Designing a small binder for a Nocardia acyl-CoA-binding protein

Our target is an acyl-CoA-binding protein from Nocardia, or possibly one domain of it. The site is a mostly helical surface that mixes hydrophobic and polar side chains.

Here is the target: MTDSQDAFEAAHADVRGLTPPPSQGVALQLYAYFQQAVVGDNTTEPPADDDSDARAKWNLWAGMKGMSRQEARSEYIALVENLKRLAGR

And here is the starting minibinder, 93 residues long: SEERRRRRKRLLEEILQAIVEIFKLLRELAKSPSSEAFEAFNEIINGELSEIDIEKVERFIEKVGEKYGDSEKARKLIEALRKLIEVLRELNR

Backbone model:
């Protein structure tokens, strides 16, 4: 069954067309859910501490340890739907 | 000045760290991807980090208290939200 995967891929395409693009804080969440959905738990080395944006992205993804791929896809889709509602305003 | 720029960068980094902690706590508390609490917080931070509206964060704290009561998780979330306000106030001084 790939229904949630299809919706996830559609959401990913939708977010790339948003105007305005997601804010920095929201982009952290999109990144972390996307990584958790596609890769799973974060087992990478943290980035250099002089790149605060990369560090924040890494930390948020690491904090999702144990979230299933299906759950991460659902979270990503929900966030994109919220952003689409905000953009339609 | 370079000192002012470094201080601003450091405070923006603290805001990012606070947001990460808040999302961790929201996930533990709300347990739903479409939770009203997640949507409300995302709306508050959907803009420049330096322009996050402190009054909206204060209103969100009130809503957390109303919805989740005084549980340990709710108190920790409120503490994290108050830290965000503290950093925002320092940034805007």

Every structure and every effect on binding here comes from computation, not from measurement in a laboratory. Each round mutates the best binder so far, which we call the baseline.

We begin on the binder's second helix, where predicted binding with N42T holds. Asn42 hydrogen-bonds to the target's Gln29 and rests on its Leu79. Threonine lies against the target's Asn82 and Leu86 instead, and the binder shifts. The exchange looks even, so the baseline stays.

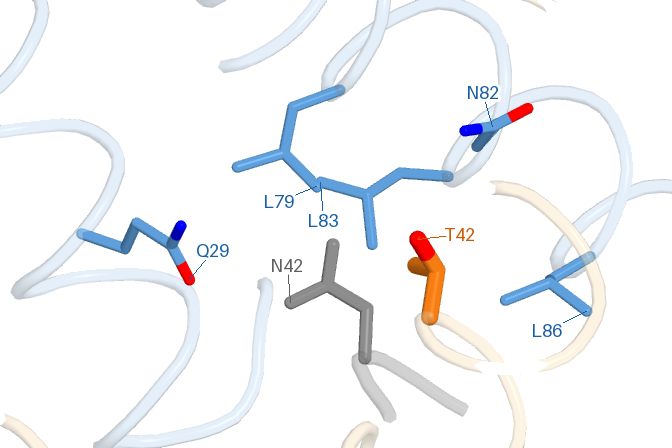
N42T near target Gln29, Leu79, Asn82 and Leu86, with the old side chain gray, the new one orange and the target's residues blue. Here and below, any dashes link polar atoms that lie close in one sampled model; only those that persist from model to model count as bonds in the text.

E13A with F23N, both on the first helix: a worse predicted binder. Glu13 had hydrogen-bonded to the target's Ser52, and Phe23 had covered its Gln29 and Leu60. The variant has no reliable placement, and we cannot separate the two effects. We drop the pair.

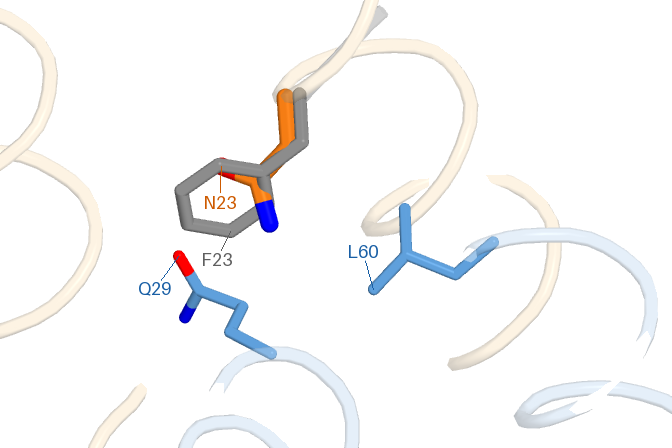
F23N near target Gln29 and Leu60, with the variant laid onto the earlier design's pose.

The thing to know about F23H is that it weakens the modelled interaction. Again the binder's position is uncertain. Perhaps the more polar ring is a poor substitute for phenylalanine against the target's Leu60, so Phe23 stays.

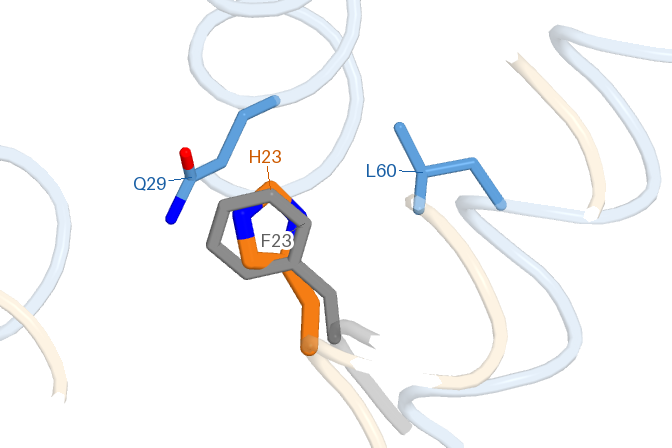
F23H beside target Gln29 and Leu60.

Were the binder to take on S34G, we would expect improved binding. Ser34, in the loop between the first two helices, has no consistent contact, while glycine just grazes the target's Glu75 and Ala78. A smaller, more flexible residue may let the loop settle. This becomes the baseline.

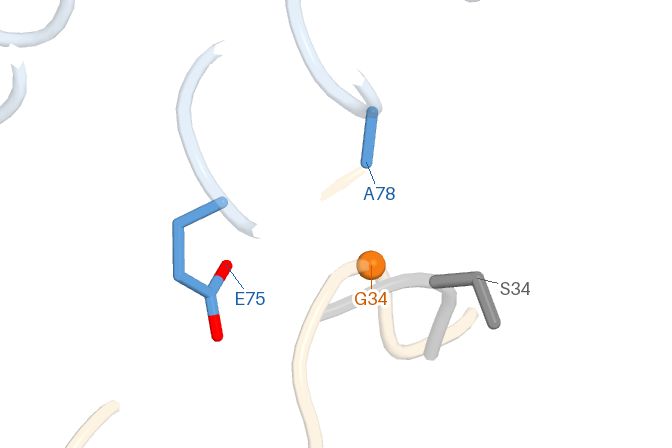
S34G beside target Glu75 and Ala78.

For the binder carrying E39N, predicted association is on par with the baseline. Asparagine keeps this second-helix position against the target's Asn82 but gives up the salt bridge to its Arg85. That charge pair seems dispensable, but with nothing gained we keep Glu39.

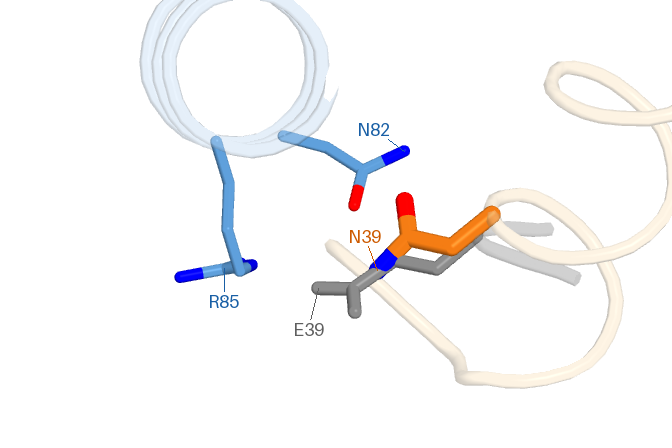
E39N beside target Asn82 and Arg85.

Predicted binding with R5E, K24N and N42T together improves. Binder position 5 stays out of steady contact. Lys24 only brushed the target's Asn59, whereas Asn24 hydrogen-bonds to that residue's backbone. Thr42 trades the bond to the target's Gln29 for light contacts that include its Val26, and binder Phe23 loses the target's Leu60. The new hydrogen bond may help, but no mutation can claim the gain alone. All three go forward.

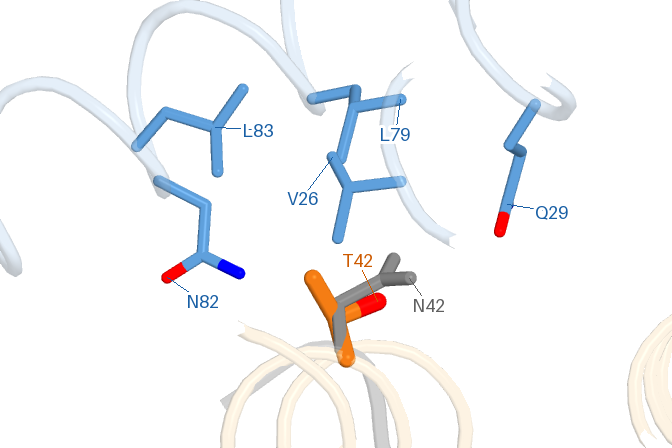
N42T among target Val26, Gln29, Leu79, Asn82 and Leu83.

E13A with D53P: a better predicted binder. Alanine gives up the hydrogen bond to the target's Ser52, and binder loop position 53 has no steady contact before or after. Binder Thr42 settles onto the target's Val26, while binder Leu16 loses some packing. Proline might stiffen the loop, but the contacts do not explain the gain. We keep both.

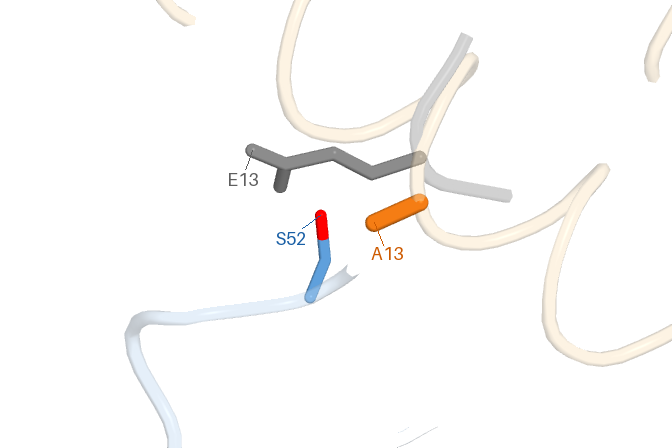
E13A beside target Ser52.

What matters about L16M with E43A is that the pair weakens the computed interaction. On the first helix, methionine keeps leucine's contacts with the target's Gln24 and Ser52 and reaches its Asp53 and Ala56 too. On the second, alanine still meets the target's Leu86 but loses the salt bridge to its Arg89. That loss, or methionine's flexibility, may outweigh the extra contact. Neither is kept.

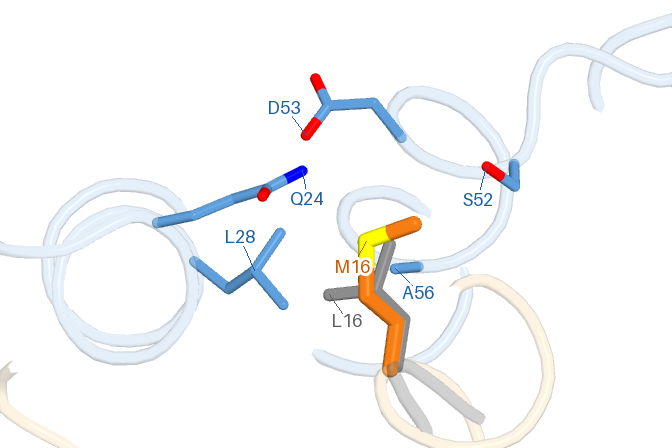
L16M among target Gln24, Leu28, Ser52, Asp53 and Ala56.

Were the binder to take on N24T and E39I, we would expect no change in binding. Asn24 by now only skims the target's Asn59, Leu60 and Gly63, and threonine skims just Leu60. Isoleucine stays on the target's Asn82 without the bridge to its Arg85, again suggesting that the charge is optional. The baseline stands.

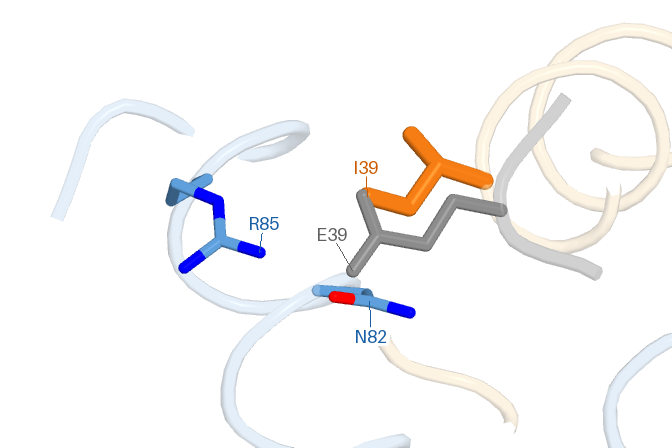
E39I beside target Asn82 and Arg85.

With R27F, T42N and G47H, predicted association is strongly disfavored relative to the baseline. Arg27, on the binder's first helix, hydrogen-bonds to the backbone of the target's Gly63 and lies along its Met64 and Met67. Phenylalanine cannot make that bond, and sits against the target's Tyr33, Leu60 and Met64. Asn42 regains its original contacts, and loop position 47 still only grazes the target's Ser23. Losing arginine is a plausible cause, though not an isolated one. We discard all three.

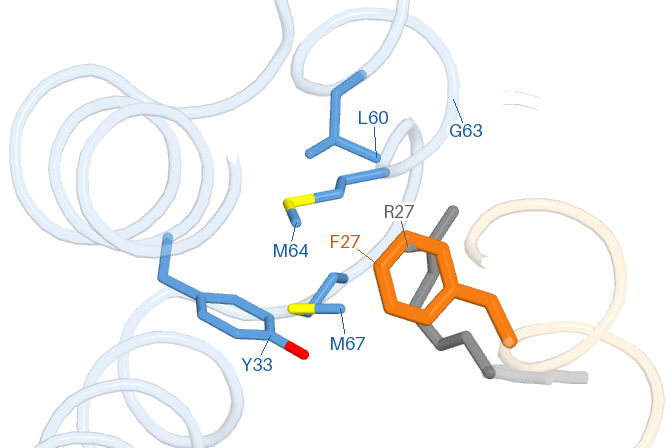
R27F among target Tyr33, Leu60, Gly63, Met64 and Met67.

Computed binding with V20R and E43D worsens sharply, and no dependable pose emerges. Binder Val20 had nestled against the target's Ala56, Asn59 and Leu60, where a long, charged arginine probably fits badly. Aspartate also shortens the side chain that reached the target's Leu86 and Arg89, so either could be responsible. Both are dropped.

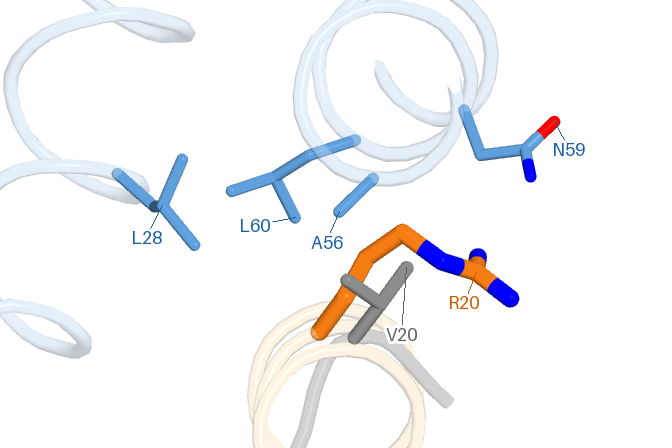
V20R among target Leu28, Ala56, Asn59 and Leu60.

L49F: a worse predicted binder. In the loop after the second helix, leucine lightly touches the target's Gln24 and Gly25, and phenylalanine presses against both. The ring may be too bulky here, though the contacts alone do not explain the loss. Leu49 stays.

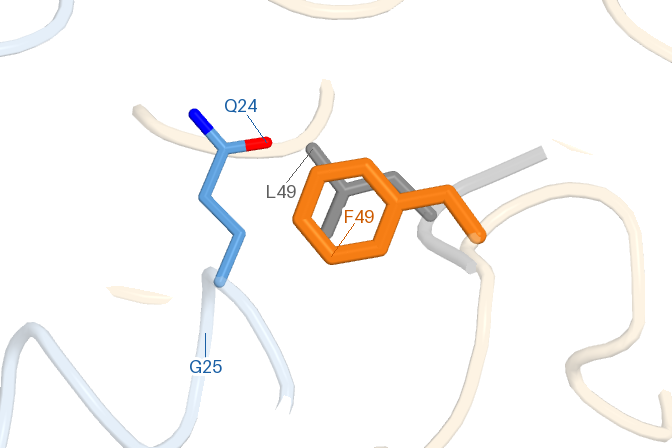
L49F beside target Gln24 and Gly25.

The thing to know about F23N, now by itself, is that it strengthens the predicted interaction. Asparagine keeps phenylalanine's contacts with the target's Gln29 and Leu60 and adds a hydrogen bond to Gln29. Binder Thr42 now bonds to that glutamine too. This mutation lost earlier alongside E13A, yet Ala13 is present here as well, so the other intervening changes presumably let this polar network form. We adopt it.

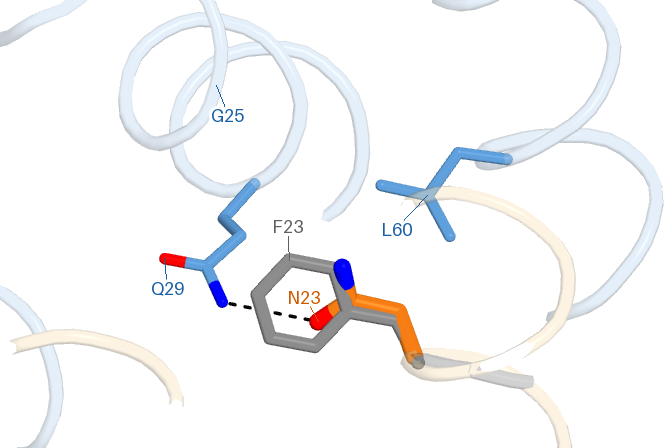
F23N beside target Gly25, Gln29 and Leu60.

Were the binder to take on P33A and E43D, we would expect a large loss of binding. Loop position 33 has no steady contact either way, and aspartate still meets the target's Leu86. Elsewhere, though, the binder loses contact with the target's Leu60, Met67 and Asn82. A looser loop or the shorter acid could be unsettling the interface. Neither goes forward.

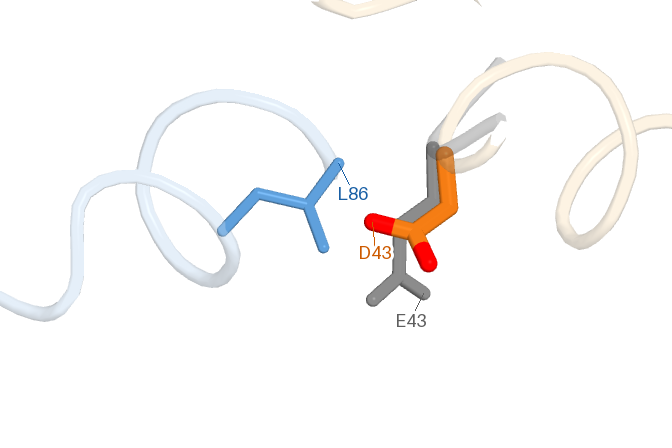
E43D beside target Leu86.

For the binder carrying F38K and E39N, predicted association is favored over the baseline. On the second helix, Phe38 lay against the target's Tyr33, while lysine forms a salt bridge with its Glu75. Asn39 exchanges the bridge to the target's Arg85 for a backbone hydrogen bond with its Asn82, and binder Gln17 gains a bond to the target's Asn59. E39N alone was neutral earlier, which points toward the lysine, although the background has changed. We keep both.

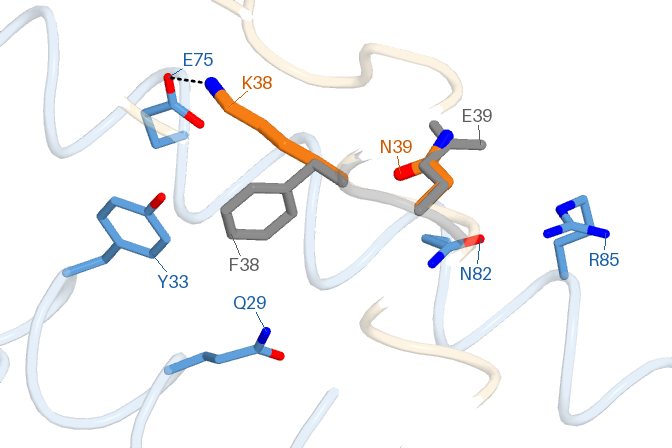
F38K and E39N near target Gln29, Tyr33, Glu75, Asn82 and Arg85.

Modelled binding with I19Y and P33L worsens greatly. On the first helix, Ile19 only brushes the target's Gly25 and Leu28. Tyrosine packs against both, reaches the target's Gln29 and hydrogen-bonds to the Gly25 backbone. But binder Leu16 and Gln17 lose contacts, and Leu33 gives up proline's seat on the target's Ser74 and Glu75. Crowding or an altered loop could explain this, and we keep neither.

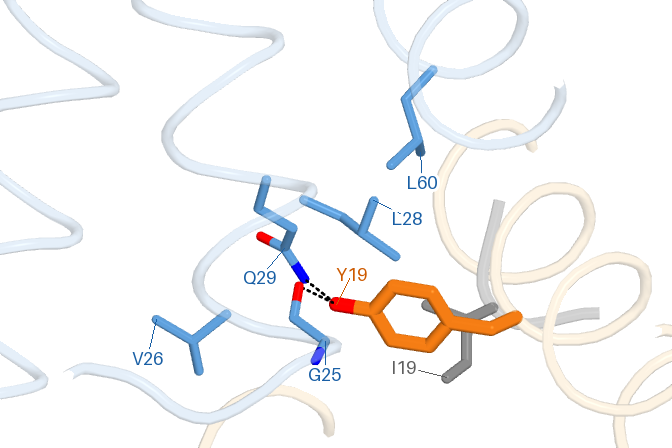
I19Y among target Gly25, Val26, Leu28, Gln29 and Leu60.

The best design therefore carries R5E, E13A, F23N, K24N, S34G, F38K, E39N, N42T and D53P. It is predicted to bind far better than the start, with a confidently modelled interface.

Here is its sequence: SEERERRRKRLLAEILQAIVEINNLLRELAKSPGSEAKNAFTEIINGELSEIPIEKVERFIEKVGEKYGDSEKARKLIEALRKLIEVLRELNR

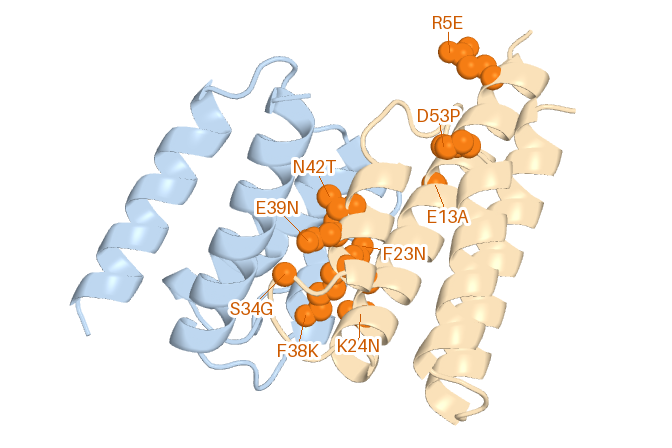
The final complex, with the target pale blue, the binder pale orange and side chains that differ from the start as orange spheres.

So what does this target want? On the binder's first helix, the predictions favor modest hydrophobic side chains: Leu16 against the target's Gln24, Leu28 and Ser52, and Val20 against its Ala56, Asn59 and Leu60. Around these they favor hydrogen bonding, with binder Gln17 to the target's Asn59, binder Arg27 to its Gly63 backbone and, in the later background, binder Asn23 and Thr42 to its Gln29.

On the second helix, they favor a positive Lys38 facing the target's Glu75, Glu43 against its Leu86, and Ile45 over its Gly25 and Val26. Binder position 39 tolerates several side chains and needs no charge. In the loop between these helices, they favor Pro33 followed by Gly34.

The predictions disfavor histidine at binder position 23 and phenylalanine at 49. Larger residues at 16, 19 and 20, shorter ones at 43, and replacements for Arg27 or Pro33 also appear only in losing designs, though always alongside other mutations. Throughout, a well-placed polar partner tends to look more promising than added bulk.